# Designing a minibinder for an MBL fold metallo-hydrolase

The target is an MBL fold metallo-hydrolase from Geotoga petraea.

Target sequence: MKVQKIVTEQYGTNSYIIDNKYVVDPGIGIGKHIKNKVDVILTHAHFDHLLGLNELNYDKIYLHPGDFEMIKNAEINLSKIIGTPIEIRENLYDIQDAFETIHTPGHTEGSVLIFMNNHIFSGDTVFYNSVGRTDLPSGDQYKLENSIEKIKKIFKTKDKNIIIHPGHMEETNIERILEENPYLF

Starting minibinder: MITEEEFKKFLKKVEKDYKKAEKQFKKDLKEGKDKEEVKKKYRRTLFKIFQKENSKLTEYELTKFGLV

Folding the sequences together gives this model.
């Protein structure tokens, strides 16, 4: 499985192209890097992870149902406030039916970690040394704290070399995140 | 409304608070306190600092975009 990271200059969003078949969290400018028909995978539905959707030749969008309201409403996903409203109502599929995921609400209600072979796409739930904010629409610090405890237990059972691909910042692996992220101690 | 200068001062305070929390965590472990209680206390302290940081960031973003 080949994973290509594309860092968007606006908002610093990490987008990922997987085997020229899937795009994870399409940020602005993603259309320069892939032209063929793809399916889209969303870790969550904040605007900066959606800005590149109209640049893609996409078919299906996979996300957790907890973020269905968010992707459909530009006020909730915050795209309205930045002046580029995005509302997607068609071709939405439950990510849990197609991919191995863990539901990790807190940053958004529908935030997930996605497990694919030796790779984890963690969105904005956990970073190499920190966690996602919870003060935006559908954010919940209590749910994030519970999700972090769940993640800690699961990561301790996984191969230490599994690569973690966050929605922002640098990539890491299970060994490093358990050592460097104090929220996982 | 907060200014950029006020926000930068706030971020320096937050950095100091994180460093202080880390120092206390290491001190508690060195003193032989219960490991799981020390970790729980540390995480609780980190989330308190995090909540303050996010609240102020939101205030700054609203100010910067003219929404307050």
């Amino acid at each position: 499985m080949k994973v290509q990271k594309i860092v968007t200059e606006q908002y610093g969003t990490n987008s990922y192209i997987i085997d020229n078949k899937y795009v994870v969290d399409p940020g602005i400018g993603i259309g320069k890097h892939i032209k063929n028909k793809v399916d889209v995978i969303l870790t969550h539905a904040h605007f900066d992870h959606l800005l590149g959707l109209n640049e893609l030749n996409y078919d299906k969008i996979y996300l957790h149902p907890g973020d269905f309201e968010m992707i459909k409403n530009a006020e909730i996903n915050l795209s309205k406030i930045i002046g580029t409203p995005i509302e997607i109502r068609e071709n939405l599929y439950d990510i849990q039916d197609a991919f191995e995921t863990i539901h990790t609400p807190g940053h958004t209600e529908g935030s997930v970690l996605i497990f694919m072979n030796n790779h984890i796409f963690s969105g904005d739930t956990v970073f190499y040394n920190s966690v996602g904010r919870t003060d935006l629409p559908s954010g919940d610090q209590y749910k994030l704290e519970n999700s972090i405890e769940k993640i800690k237990k699961i990561f301790k059972t996984k191969d230490k070399n599994i690569i973690i691909h966050p929605g922002h910042m640098e990539e890491t692996n299970i060994e490093r995140i358990l050592e460097e992220n104090p929220y996982l101690f | 409304m907060i200014t950029e200068e006020e926000f930068k001062k706030f971020l320096k305070k937050v950095e100091k608070d994180y460093k202080k929390a880390e120092k206390q965590f290491k001190k508690d472990l060195k003193e032989g306190k219960d490991k799981e209680e020390v970790k729980k206390k540390y995480r609780r302290t980190l989330f308190k600092i995090f909540q303050k940081e996010n609240s102020k960031l939101t205030e700054y973003e609203l100010t910067k975009f003219g929404l307050v």

Every structure here is a computed model, and every binding outcome is a prediction drawn from those models.

## Candidate 1

Problem: What does Tyr18Arg/Glu59Lys, with an edit in each binder helix, do to the starting design?

Solution: Predicted binding is about the same, so the start remains the best design so far. Binder position 18 only grazes target Tyr183 with either side chain, and position 59 has no lasting partner. Both lie at the margins, which probably explains why the added positive charge matters little.

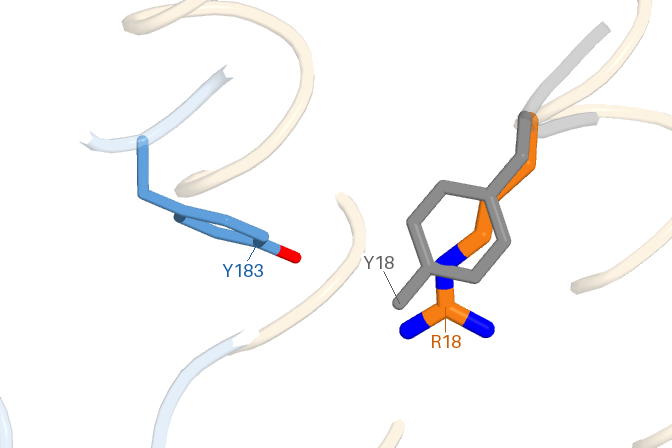
Tyr18Arg beside target Tyr183, with the old side chain gray, the new one orange and target residues blue. These views use one predicted model apiece and draw its polar contacts as dashes; the discussion ignores those that don't recur across predictions.

## Candidate 2

Problem: How does Lys39Phe/Thr58Asn, in the second helix, compare with the start?

Solution: The pair is computed to be unfavorable and is dropped. Phe39 rests against target Phe185, as the lysine did. Asn58 hydrogen-bonds to target Asp135 but gives up the threonine's bond to target Arg133, which binder Asn54 also leaves. A new salt bridge from binder Glu36 to target Lys152 apparently does not compensate.

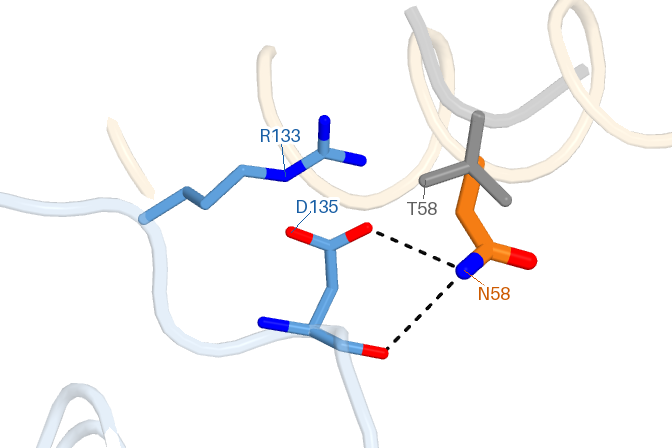
Thr58Asn with target Arg133 and Asp135.

## Candidate 3

Problem: What follows from Lys35Pro/Phe50His/Gln51Glu, all in the second helix?

Solution: This candidate is more likely to bind, by the model, and becomes the best design so far. Phe50 lay against the target loop at Val131, Gly132 and Arg133. His50 touches target Val131 and Tyr183 while hydrogen-bonding to the Gly132 backbone and Gln141, so a ring with polar nitrogens plausibly suits this partly polar site.

Glu51 sits more snugly against target Gln141, and the binder's Leu46 backbone gains a hydrogen bond to target Tyr183. Position 35 stays off the interface. All three edits carry forward, their separate contributions unresolved.

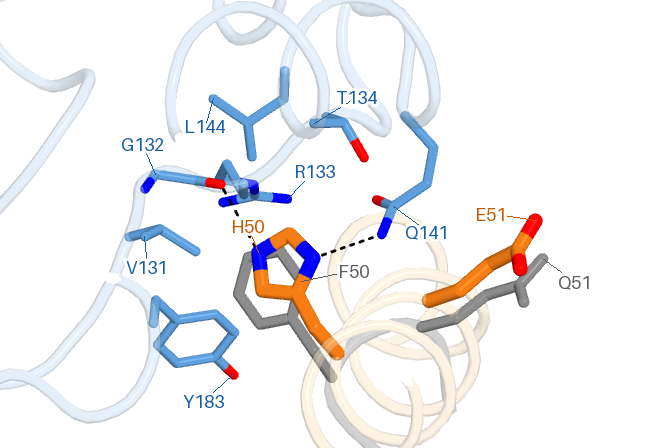
Phe50His/Gln51Glu near target Val131, Gly132, Gln141 and Tyr183.

## Candidate 4

Problem: What happens with valines at two binder positions, Lys39Val/His50Val?

Solution: By the model, binding is far less likely, and no reliable complex emerges. Valine cannot make the side-chain hydrogen bonds of His50, and it offers less reach than Lys39 toward target Phe185. Either change could be responsible, and neither is kept.

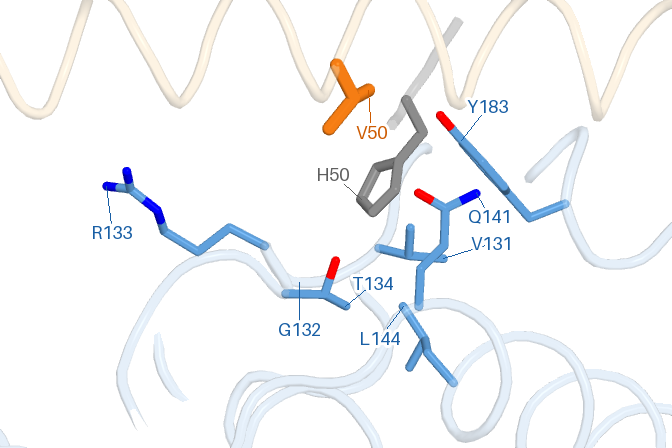
His50Val near target Val131, Gly132 and Gln141.

## Candidate 5

Problem: How does Pro35Lys/His50Asn/Lys52Glu fare, with a small amide in place of the histidine?

Solution: It is computed to be unfavorable and is set aside. Asn50 only brushes target Val131, Gly132, Gln141 and Tyr183, and binder Glu51 slips off target Gln141. Positions 35 and 52 have no regular contact before or after, so suspicion falls on position 50, where polarity without a ring's size may be insufficient.

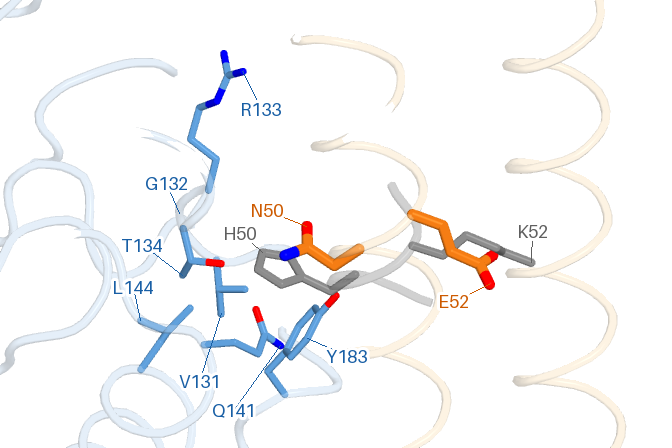
His50Asn/Lys52Glu, with target Val131, Gly132, Gln141 and Tyr183.

## Candidate 6

Problem: What is the effect of Phe47His/Glu51Thr/Thr58His, spaced along the second helix?

Solution: The edits are computed to be strongly unfavorable, leave the binding arrangement uncertain, and are discarded. Binder Phe47 had nestled against target Glu145, Ile148 and Tyr183, where a smaller, more polar ring may fit poorly. The side chains that met target Gln141 and Asp135 change too, so the cause cannot be isolated.

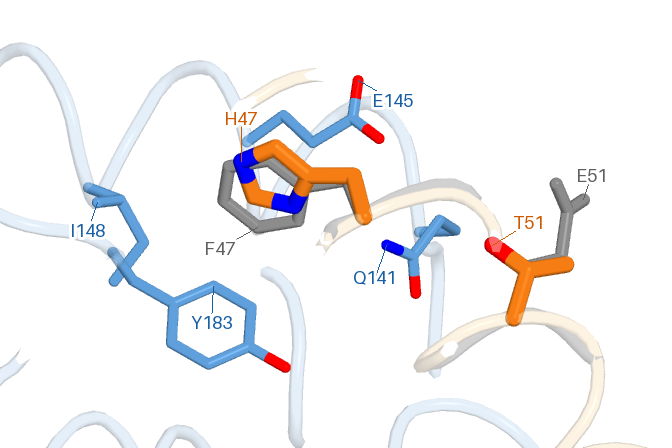
Phe47His/Glu51Thr near target Gln141, Glu145, Ile148 and Tyr183.

## Candidate 7

Problem: Where does Lys39Leu/Leu57Gly leave the design?

Solution: It is much less likely to bind, by the model, and is not kept. Leu39 still meets target Phe185, but Gly57 has no side chain to replace the leucine lying against target Arg133. Binder Phe47 also loses touch with target Ile148. Glycine tends to destabilize helices, which may add to the cost.

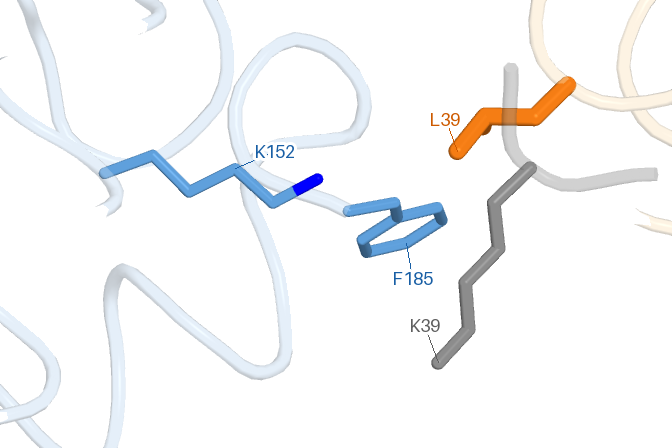
Lys39Leu with target Lys152 and Phe185.

## Candidate 8

Problem: What comes of Leu46Val/Phe47Tyr/His50Thr, in the middle of the second helix?

Solution: The combination is computed to be highly unfavorable, with no dependable placement on the target, and is dropped. It shortens the leucine that touched target Pro182 and Tyr183, adds a hydroxyl to the ring beside target Ile148, and removes the hydrogen-bonding histidine. Together these may disrupt the center of the interface, though no one edit can be blamed.

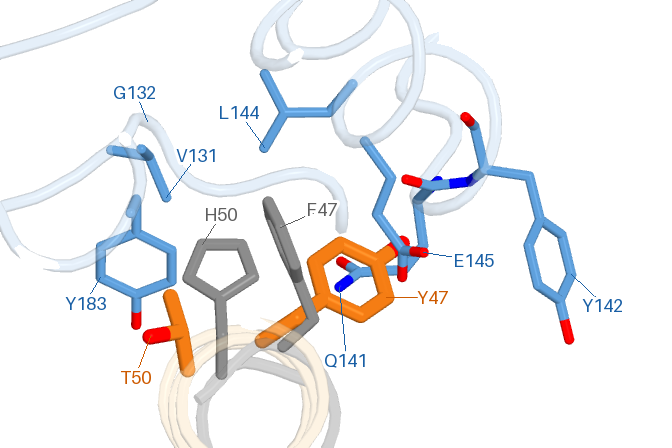
Phe47Tyr/His50Thr laid onto the earlier design's pose, near target Val131, Gln141, Glu145 and Tyr183.

## Candidate 9

Problem: Does shortening two acidic side chains, Glu51Asp/Glu61Asp, make a difference?

Solution: The computed effect is neutral, and the best design so far stands. Asp51 still touches target Gln141, and Asp61 preserves the salt bridge to target Arg133. The binder's Leu46 backbone loses its hydrogen bond to target Tyr183 at no evident cost. The shorter acids seem to reach far enough.

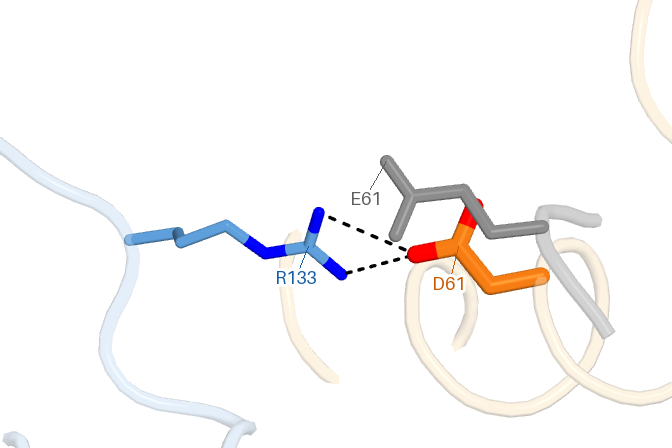
Glu61Asp beside target Arg133.

## Candidate 10

Problem: What does the model make of Tyr42Phe/Leu57Gln/Glu61Lys, which includes a charge reversal?

Solution: Binding is predicted to be less likely, so the edits are left behind. Phe42 keeps the tyrosine's contacts with target Pro182 and Phe185. However, Gln57 hardly reaches target Arg133, and Lys61 forfeits the salt bridge to it without finding another partner. Binder Lys39 and Phe47 lose contacts too, suggesting a looser fit along the helix.

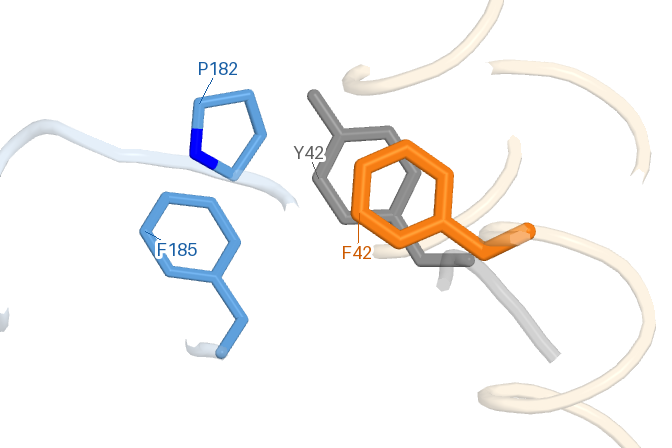
Tyr42Phe with target Pro182 and Phe185.

## Candidate 11

Problem: How does the same reversal fare in different company, as Lys16Arg/Thr58Arg/Glu61Lys?

Solution: The trio is computed to be favorable and carries forward as the best design so far. This time Lys61 forms a salt bridge with target Asp135, despite lying near the positive target Arg133. Arg58 trades the threonine's hydrogen bonds to target Asp135 for packing against it and a bond to the target's Thr134 backbone.

Binder Asn54 also bonds to that backbone, and binder Arg43 to the backbone of target Tyr183, while the binder's Leu46 and Phe47 backbones lose hydrogen bonds. Arg16, in the first helix, stays clear of the target. The value of Lys61 seems to depend on its neighbors.

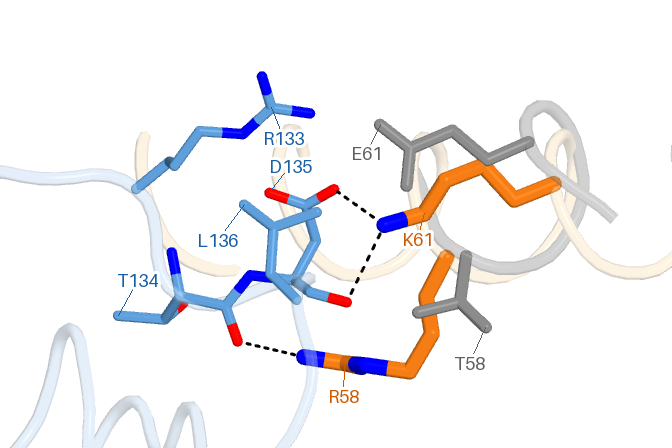
Thr58Arg/Glu61Lys near target Arg133, Thr134 and Asp135, with the old binder laid onto the new pose.

## Candidate 12

Problem: What results from Arg43Tyr/Leu57Ile/Lys61Arg?

Solution: By the model, this candidate is far less likely to bind, and it is dropped. Binder Arg43 had a salt bridge to target Glu149, a hydrogen bond to the Tyr183 backbone, and packing against Tyr183 and Phe185. Tyr43 retains only the packing against target Tyr183. Ile57 and Arg61 both still engage target Asp135, and Arg61 adds contact with target Leu136, so position 43 is the likeliest source of the loss.

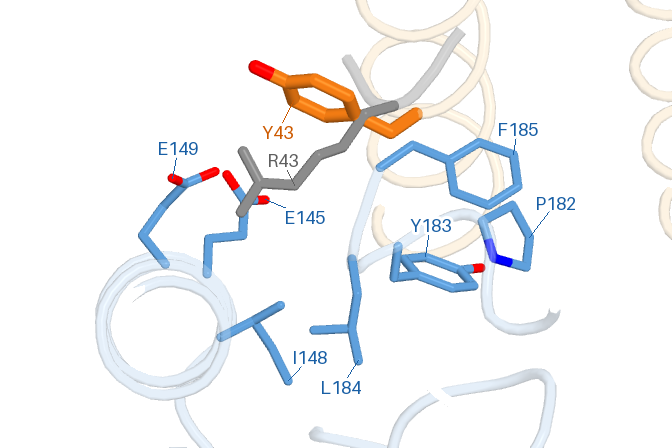
Arg43Tyr near target Glu149, Tyr183 and Phe185.

## Candidate 13

Problem: How does Lys39Leu/Phe47Val/Leu57Asn compare with the best design so far?

Solution: It is computed to be very unfavorable, yields no trustworthy complex, and is discarded. Valine is probably too small to cover target Glu145, Ile148 and Tyr183 as Phe47 did. The binder side chains against target Phe185 and Asp135 also change and may share responsibility.

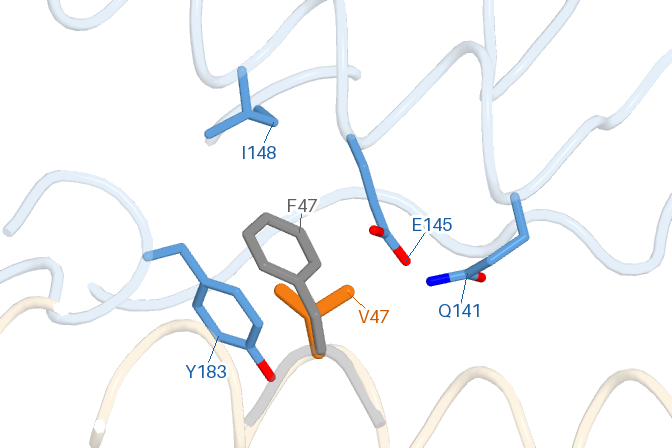
Phe47Val laid onto the earlier design's pose, near target Glu145, Ile148 and Tyr183.

## Candidate 14

Problem: What about exchanging aromatic side chains in both helices, Tyr18Phe/Phe47Trp?

Solution: Predicted binding is essentially unchanged, and the pair is not adopted. Trp47 keeps the phenylalanine's contacts and extends to target Val131 and Leu144, so there appears to be room for a larger ring. Phe18 lacks the hydroxyl with which Tyr18 had come to bond to target Tyr183, and binder Arg43 shifts its hydrogen bond from the target's Tyr183 backbone to that of Phe185. Gains and losses may cancel.

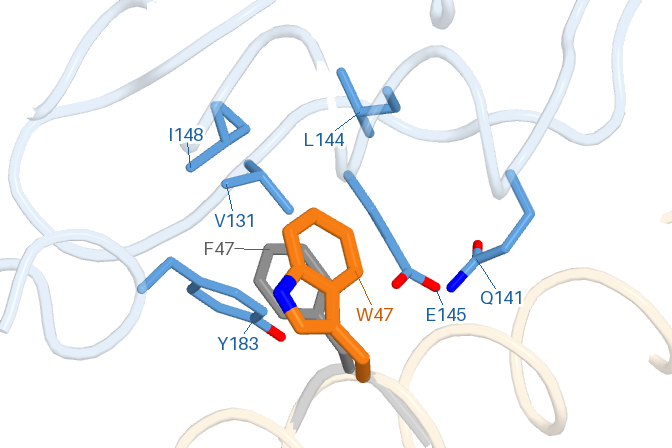
Phe47Trp among target Val131, Leu144, Glu145, Ile148 and Tyr183.

## Candidate 15

Problem: What happens when Tyr42Phe/Arg43Gln/Lys61Glu removes two positive charges?

Solution: The model makes binding less likely, and the edits are not kept. Phe42 again preserves its contacts. Gln43 holds the hydrogen bond to the target's Tyr183 backbone but, being neutral, cannot form a salt bridge with target Glu149. Glu61 switches from target Asp135 back to Arg133, while binder Asn54 and Arg58 lose hydrogen bonds to that loop's backbone. Either region could account for the decline.

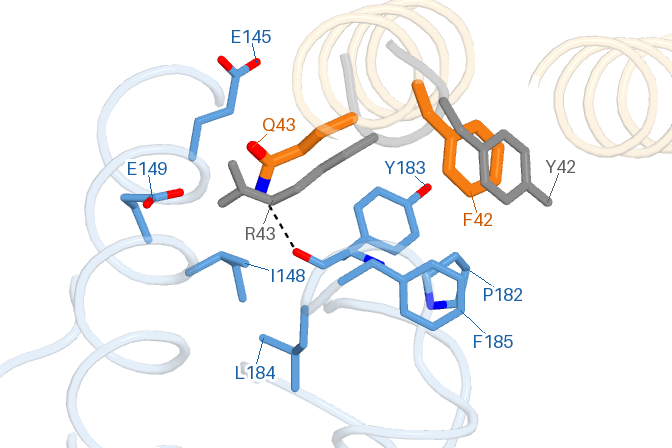
Arg43Gln/Tyr42Phe near target Glu149, Pro182, Tyr183 and Phe185.

## Candidate 16

Problem: How does Glu51Arg/Lys61Asn fare, with one charge reversed and another removed?

Solution: The pair is computed to be favorable, and both edits enter the best design so far. Binder Glu51 had been close to the like-charged target Glu145. Arg51 forms a salt bridge with it and still leans on target Gln141. Neutral Asn61 hydrogen-bonds to target Asp135 without placing a positive charge near Arg133. Binder Asn54 gains a hydrogen bond to target Thr134 and loses one to the Asp135 backbone. Each edit plausibly relieves a repulsion, though neither is tested alone.

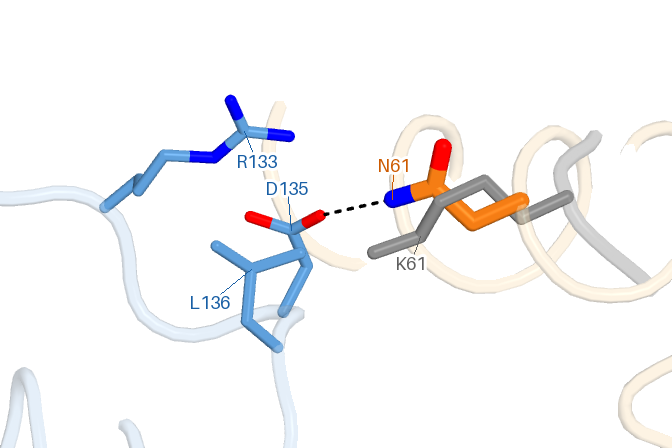
Lys61Asn beside target Arg133, Asp135 and Leu136.

## Candidate 17

Problem: What does restoring three starting residues, Pro35Lys/His50Phe/Arg58Thr, do?

Solution: This candidate is less likely to bind, by the model, and is set aside. Phe50 makes broad contact, including with target Thr134 and Leu144, but cannot supply the histidine's hydrogen bonds to target Gly132 and Gln141. Thr58 still touches target Asp135, position 35 remains out of contact, and binder Asn54 loses packing against target Arg133 and Thr134. The result is consistent with those hydrogen bonds being worth more than extra nonpolar surface.

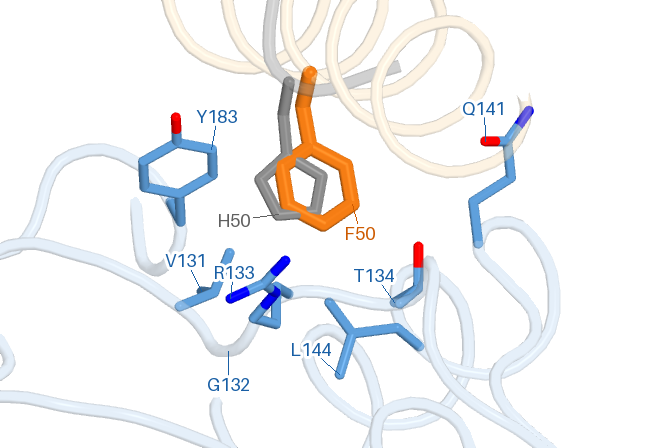
His50Phe among target Val131, Gly132, Thr134, Gln141 and Leu144.

## Candidate 18

Problem: What is the outcome of Arg43Tyr/Phe65Pro, which includes an edit near the binder's C-terminus?

Solution: The edits are computed to be unfavorable and are dropped. Tyr43 merely skims target Glu149, Pro182 and Tyr183, without the arginine's salt bridge or hydrogen bond. Pro65 abandons the phenylalanine's contact with target Ile81 and may distort the helix end. Both could contribute.

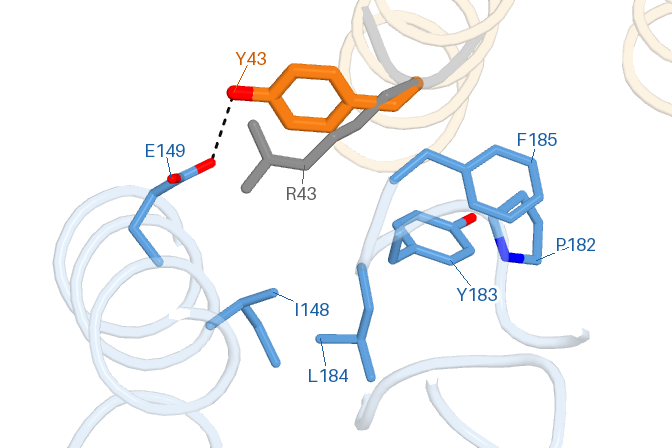
Arg43Tyr near target Glu149, Pro182 and Tyr183.

## What this target wants from a binder

Candidate 16 is the best overall. It differs from the start by Lys16Arg/Lys35Pro/Phe50His/Gln51Arg/Thr58Arg/Glu61Asn and is far more likely to bind, by the model, with a confidently predicted interface.

Final sequence: MITEEEFKKFLKKVERDYKKAEKQFKKDLKEGKDPEEVKKKYRRTLFKIHRKENSKLREYNLTKFGLV

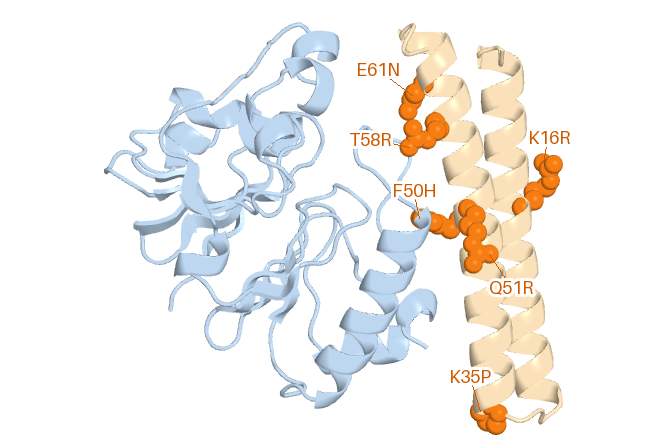
The final complex, with the target pale blue, the binder pale orange and side chains that differ from the start as orange spheres.

The predictions favor an interface carried mainly by the binder's second helix. Its Lys39, Tyr42 and Leu46, with Phe25 from the first helix, cover the target's Pro182, Tyr183 and Phe185. Position 47 suits a large, mostly nonpolar ring, phenylalanine or tryptophan, against target Ile148 and Tyr183. Position 50 suits histidine, which combines packing with hydrogen bonds to target Gly132 and Gln141.

Arginines at binder positions 43 and 51 complement target Glu149 and Glu145. Along the target's Arg133 to Asp135 loop, the favored set is binder Asn54, Leu57, Arg58 and Asn61, with a neutral hydrogen-bonding side chain at 61 where the target presents both charges. Binder Phe65 adds contact with target Ile81.

The predictions argue against small side chains at binder position 50, valine, histidine or tyrosine at 47, and replacing Lys39, Arg43 or Leu57. Those edits always came with others, so they are best read as patterns to avoid, with their individual costs still uncertain.